Biochemist: The target is an HTH iclR-type domain-containing protein from a Candidatus Aenigmatarchaeota archaeon: MPRKPDPEKIHKIIRALADNPQGLWVREIARVTGLDKSTVSIYLSRHLKDQIEQSFSVGGLVKVVRLKKR

The starting design is an 82-residue minibinder: HPPVYEGPEELLDAIDNGEISERRVVREFRRAIREVREMRDLERARRVSADAYVALQGLADYSPAFRELYEEIKALFRRLNQ

Folding the sequences together gives this model.
């Protein structure tokens, strides 16, 4: 049964992205928040997907995450 | 297509393991920088420049080629996002 996301993890990820409006790699989000990379990936894809953009650039080699503009 | 790399460590490991060559990665960054310089759409230019800038921050120390690309994109990103 999927569990409700942890609000503290949500806030940490949102804060990391808000502090870095240019974007971050998923690994950098994990490092800054202290969360596992897999946890960050799940939160970005399941709980935050309406609040973030994922951009694939540089020949498709690079995935960067940032907050959506209003 | 699945995401190729989720961090600088993953990409650098792929280079070290021979899964992708440094030369190809450098070429893709050079192409991206050239595309940013040629874009008319300012919003798209800002987005691609930000992606390349973020990516190269974590790669710059790996080789002189990545260091040079990083310095180039840093200047371009800052100009576009004043």
């Amino acid at each position: 049964m999927p569990r409700k996301p942890d609000p503290e993890k949500i806030h940490k990820i949102i804060r990391a992205l808000a502090d870095n409006p240019q974007g971050l790699w998923v690994r950098e989000i994990a490092r800054v928040t202290g969360l596992d990379k897999s946890t960050v990936s799940i939160y970005l894809s399941r709980h935050l997907k309406d609040q973030i953009e994922q951009s694939f650039s540089v020949g498709g080699l690079v995935k960067v995450v940032r907050l959506k503009k209003r | 297509h699945p995401p190729v790399y989720e961090g600088p460590e993953e990409l650098l490991d792929a280079i070290d393991n021979g899964e992708i060559s440094e030369r190809r990665v450098v070429r893709e960054f050079r192409r991206a920088i050239r595309e940013v310089r040629e874009m008319r759409d300012l919003e798209r230019a800002r987005r691609v420049s930000a992606d390349a800038y973020v990516a190269l921050q974590g790669l710059a120390d790996y080789s002189p080629a990545f260091r040079e690309l990083y310095e180039e994109i840093k200047a371009l990103f800052r100009r576009l996002n004043q």

How does it sit?

Structural biologist: All structures and outcomes here are computed, not measured. In the binder's opening loop, E6 makes backbone hydrogen bonds with target V26 and R27 and salt bridges with target K37 and K63. Binder P8, in helix 1, rests on target W25, and helix 2 covers target V58 and L61. In helix 3, binder D51 pairs with target R66, while binder V54 nestles against target Q22, G23, L24 and V64.

Biochemist: Does the first trial, R47K, P64R and R78E, enhance affinity?

Structural biologist: Yes, predicted affinity is enhanced, making this the running best. In helix 3, K47 grazes target S55 and R66 as arginine did, plus target E53. Both helix 4 positions lack steady target contact before and after, so the contacts don't explain the gain.

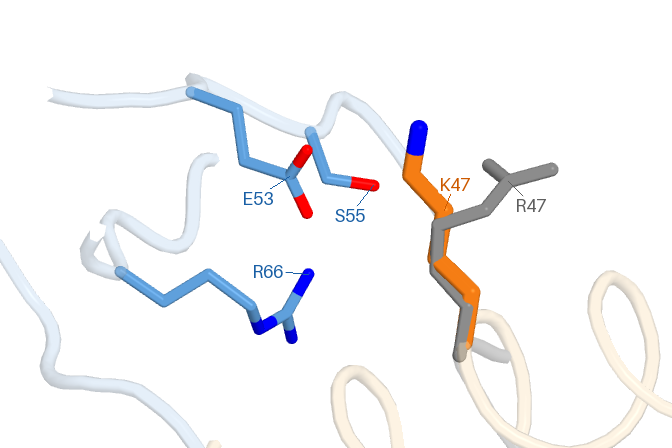
R47K near target E53, S55 and R66, with the old side chain gray, the new one orange and target residues blue. Only one of the repeated predictions is pictured each time, with dashes for its possible hydrogen bonds; the text goes by what most predictions agree on, which may be fewer bonds.

Biochemist: Would Y5F, E6D and K47R outcompete the running best?

Structural biologist: No, that variant is predicted to lose. Binder position 5 still touches target L61 but loses its backbone bonds to L61 and K63. Binder D6 keeps the salt bridge to target K37 but not K63, perhaps because aspartate is shorter. The restored R47 leans on target S55.

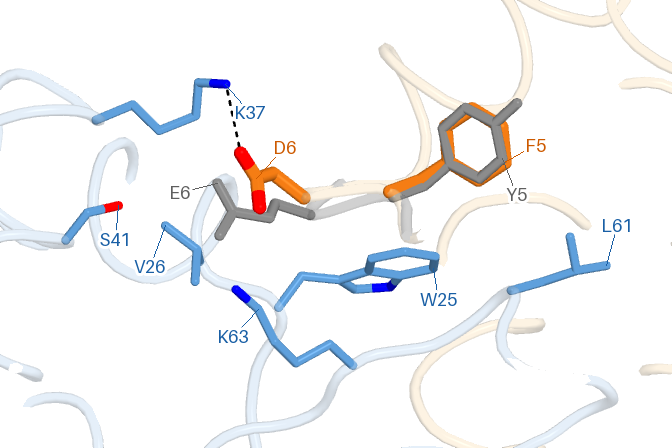
E6D and Y5F beside target K37, L61 and K63.

Biochemist: Rate F29Y, E43M and F77Y as modifications.

Structural biologist: Very harmful, by prediction, with no reliable placement of the binder. Binder F29 touched target V58, and F77 touched target Q22; added hydroxyls may fit poorly there. Methionine also cannot make binder E43's salt bridge to target K69.

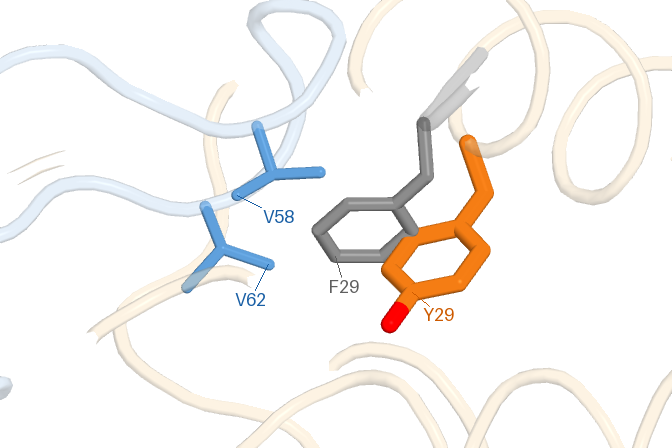
F29Y beside target V58 and V62.

Biochemist: Do P2N, F29L and Q57D make a weaker binder?

Structural biologist: Stronger, in fact, by prediction, so they carry forward. Loop residue N2 settles against target L61, which proline only brushed. L29 preserves the hydrophobic contact with target V58, and binder position 57 remains unengaged. Binder K47 gains a hydrogen bond to target S55, though near the like-charged R66, while binder D51 loses one to target S57. No single mutation can take the credit.

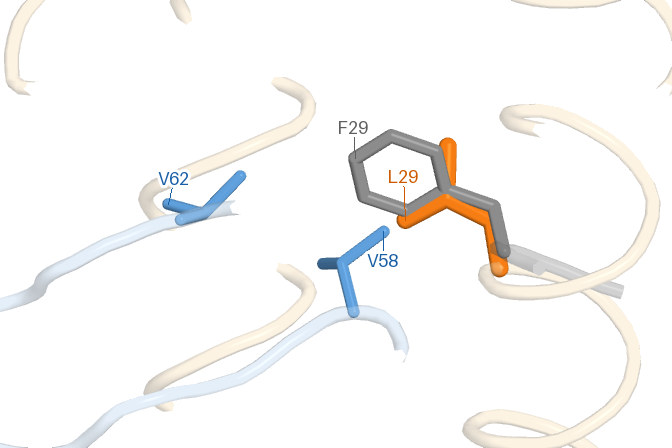
F29L beside target V58 and V62.

Biochemist: What affinity change is expected from E19K and A60K?

Structural biologist: An increase, and this becomes the running best. Neither position, in a loop and helix 3 respectively, steadily touches the target before or after, so the contacts offer no explanation.

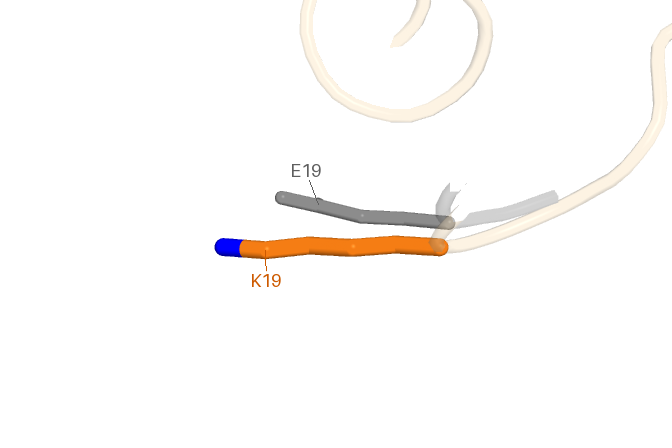
E19K, with no target residue close enough to draw.

Biochemist: Should I prioritize Y5T, E6A and E43M?

Structural biologist: No, predicted binding falls sharply, and the pose becomes uncertain. Alanine cannot reproduce binder E6's salt bridges or its hydrogen bond to target S41, and threonine offers target L61 less surface than tyrosine. Binder E43 was by now only skimming target K69, so I suspect the loop mutations.

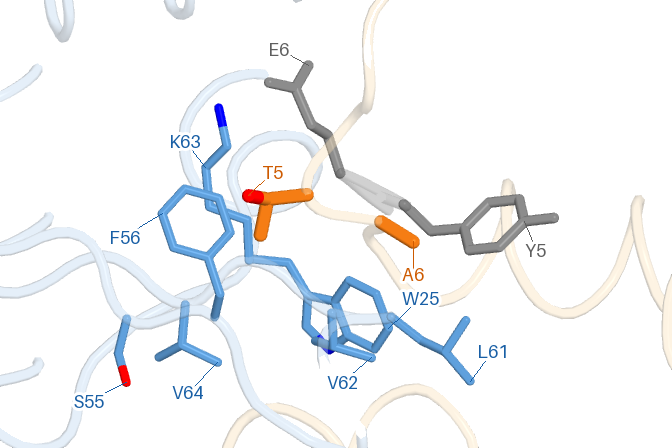
E6A and Y5T laid onto the earlier pose, near target W25, L61 and K63.

Biochemist: Does the E9D, Y53H and A55V variant show enhanced affinity?

Structural biologist: No, modelled affinity is diminished. In helix 3, V55 packs against target W25, V58 and V62, which alanine hardly reached. But H53 loses tyrosine's contact with target Q22, D9 loses a faint touch on target R27, and binder K47 releases target S55. The added packing apparently doesn't compensate.

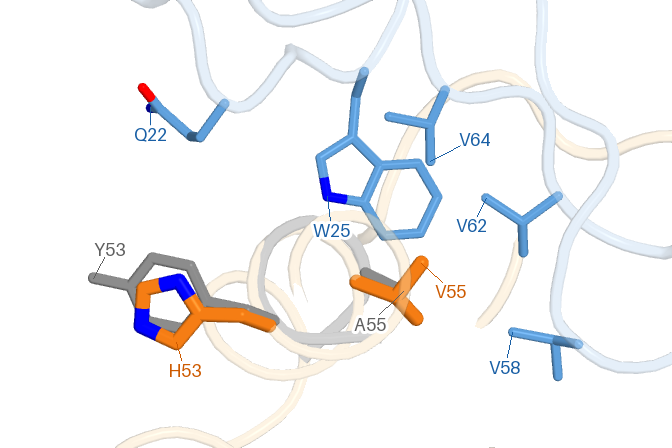
A55V and Y53H among target Q22, W25, V58 and V62.

Biochemist: Would E43L, A52G and V54P outcompete the running best?

Structural biologist: No, they are expected to lose heavily, and no dependable pose emerges. Binder V54 supplied packing and a backbone hydrogen bond to target W25, whereas binder E43 and A52 made only glancing contact. Glycine and proline both tend to destabilize helices, so helix 3 may be distorted.

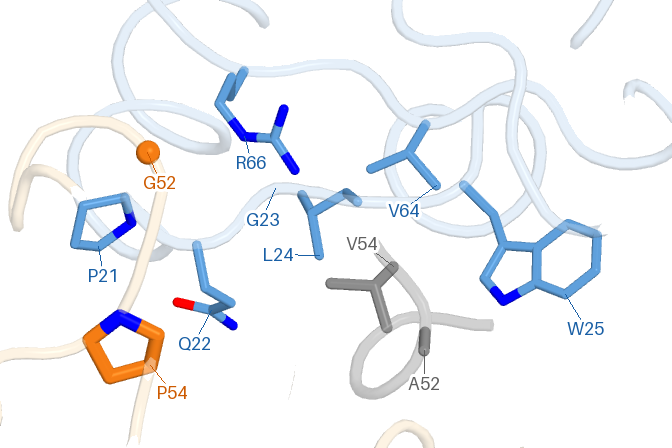
V54P and A52G laid onto the earlier pose, near target Q22, L24, W25 and V64.

Biochemist: How would you rate E9R, D51N and A52P?

Structural biologist: Strongly harmful, the prediction says. Neutral N51 hydrogen-bonds to target S55 and R66 but lacks aspartate's salt bridge. R9 and P52 lose light contacts with target R27 and S57 respectively. The missing charge or the proline within helix 3 could be responsible.

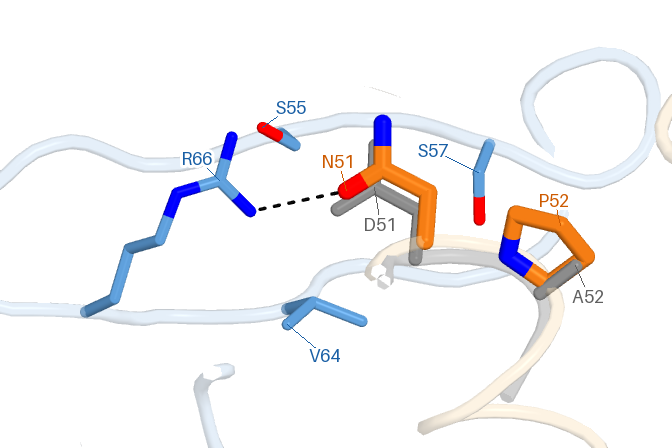
D51N and A52P beside target S55, S57 and R66.

Biochemist: Might P8K, E28R and A50M weaken the binder?

Structural biologist: Yes, it is predicted to be far weaker, with its placement unresolved. Binder P8 lay on target W25, E28 lay on target V58 and G59, and A50 brushed target Q22 and R66. Long, positive replacements may suit neither those hydrophobic patches nor the site's basic residues.

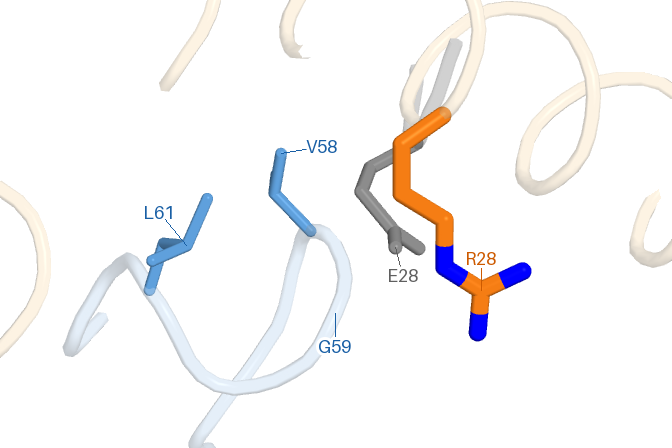
E28R laid onto the earlier pose, near target V58, G59 and L61.

Biochemist: What is the expected affinity change for E6D, D51E and V54L?

Structural biologist: A large decrease, without a trustworthy pose. Each mutation preserves chemical character but alters reach. The binder's salt bridges to target K37, K63 and R66, and its valine's fit near target L24, may therefore depend on side-chain size.

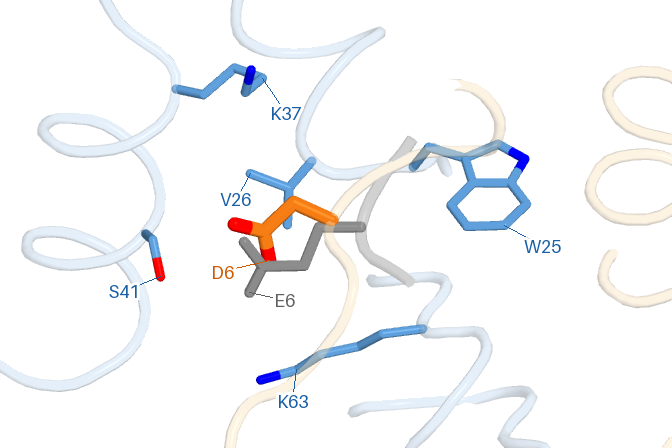
E6D beside target V26, K37, S41 and K63.

Biochemist: Should E6V, E9H and E10W be a priority?

Structural biologist: No, computed binding drops steeply, leaving the arrangement in doubt. Binder E6 paired with target K37 and K63; in helix 1, E10 paired with target R27 while E9 grazed it. Removing these acids probably leaves that positive patch without partners.

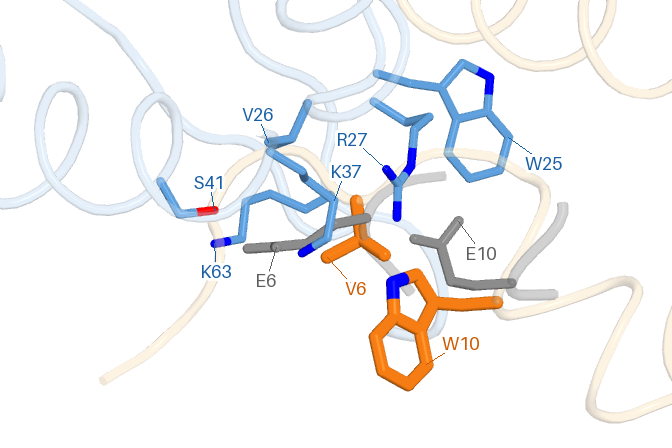
E6V and E10W laid onto the earlier pose, near target R27, K37 and K63.

Biochemist: Do N2Q, V4P and E10S enhance affinity?

Structural biologist: No, predicted affinity is greatly diminished, and the binder finds no convincing position. Binder N2 only skimmed target G59, but V4 lay against target F56 and K63. Proline may reshape that loop, and serine cannot keep the salt bridge to target R27.

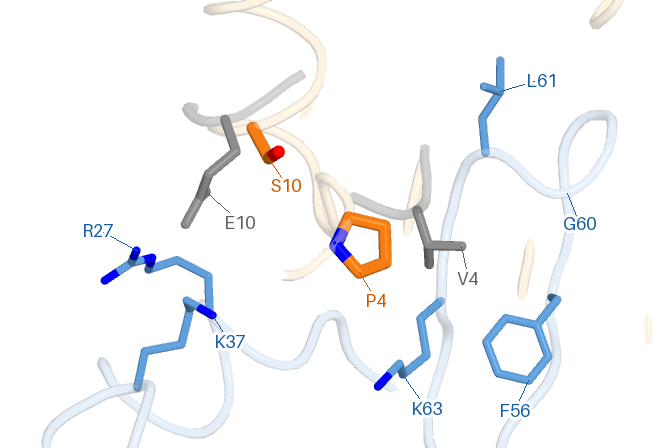
V4P and E10S laid onto the earlier pose, near target R27, F56 and K63.

Biochemist: Would P8R, E9W and K47A outcompete the running best?

Structural biologist: No, the prediction puts them far behind, with no settled pose. Arginine replaces the compact ring on target W25, tryptophan puts bulk near target R27, and alanine cannot supply lysine's hydrogen bond to target S55. Any of these could matter.

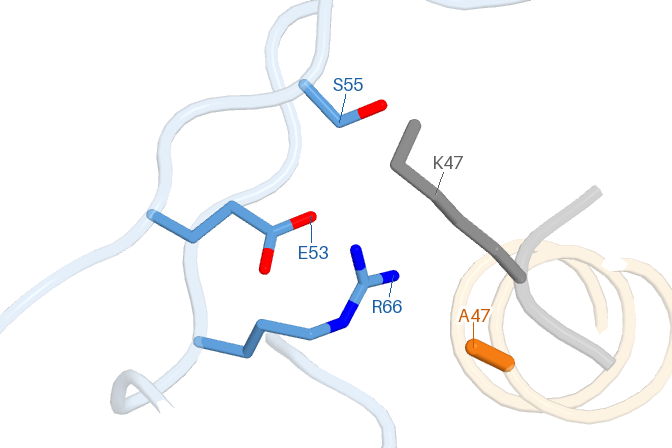
K47A laid onto the earlier pose, near target E53, S55 and R66.

Biochemist: Rate V4P, L11R and I20V.

Structural biologist: Very harmful, as modelled, and the binder sits differently. R11, replacing a helix 1 leucine near target W25 and V62, meets target F56 and V58 and bonds to the backbone of target S57. Binder position 20 moves from target L61 to F56, and P4 disengages. The new contacts seem a poor exchange.

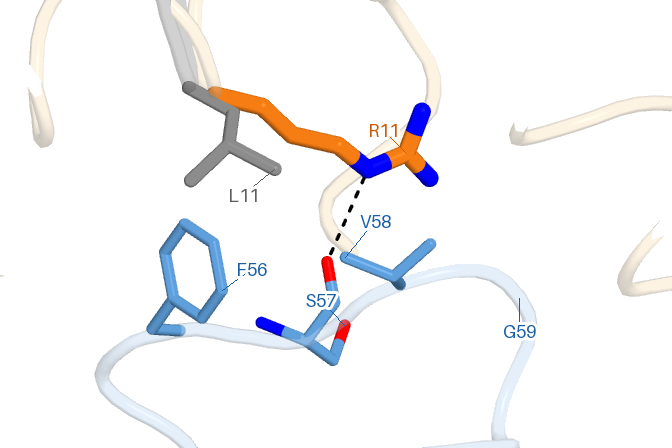
L11R near target F56, S57 and V58, with the old binder laid onto the new pose.

Biochemist: Do E28M, A50E and D51T make a weaker binder?

Structural biologist: Yes, much weaker by prediction. E50 takes over the salt bridge to target R66, T51 hydrogen-bonds to target Q22 and R66 instead of S55, and M28 keeps target V58 while trading G59 for L61. Binder V4, I20 and K47 lose contacts with target F56, L61 and S55 respectively, so relocating the acid may disturb the wider fit.

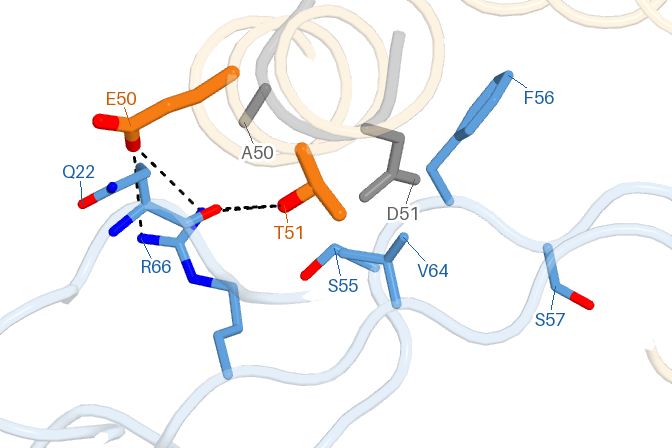
D51T and A50E beside target Q22, S55, F56 and R66.

Biochemist: Which design comes out best overall?

Structural biologist: The one from the fifth trial, carrying P2N, E19K, F29L, R47K, Q57D, A60K, P64R and R78E. It is predicted to bind far better than the start, with a confidently modelled interface: HNPVYEGPEELLDAIDNGKISERRVVRELRRAIREVREMRDLERARKVSADAYVALDGLKDYSRAFRELYEEIKALFERLNQ

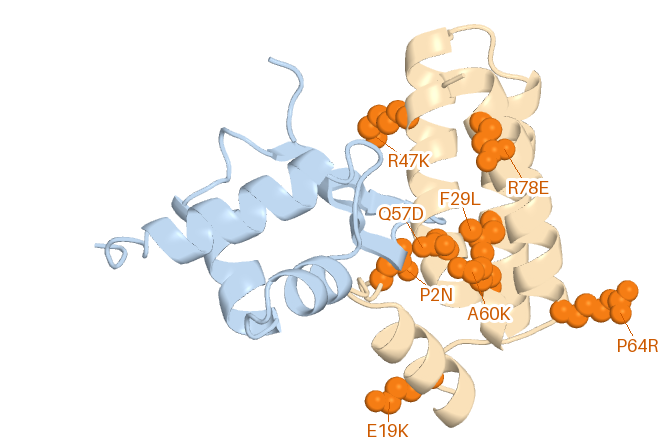
The whole final complex, with the target pale blue, the binder pale orange and side chains that differ from the start as orange spheres.

Biochemist: What does this target want from a binder?

Structural biologist: The predictions favor well-placed acids: binder E6 for target K37 and K63, E10 for target R27, and D51 for target R66. They also favor an opening loop whose Y5 and E6 make backbone bonds to the target.

Around those, they favor compact nonpolar side chains: binder V4 on target F56, P8 on target W25, I20 on target L61, L29 on target V58, and V54 beside target L24. The binder's aromatic Y53 and F77 cover target Q22, and its K47 donates a hydrogen bond to target S55.

They disfavor variants that remove or resize the key acids, put proline into helix 3 or at binder position 4, or place long, positive side chains at binder positions 8 and 11. Because every trial combines mutations, each single-position preference remains an inference.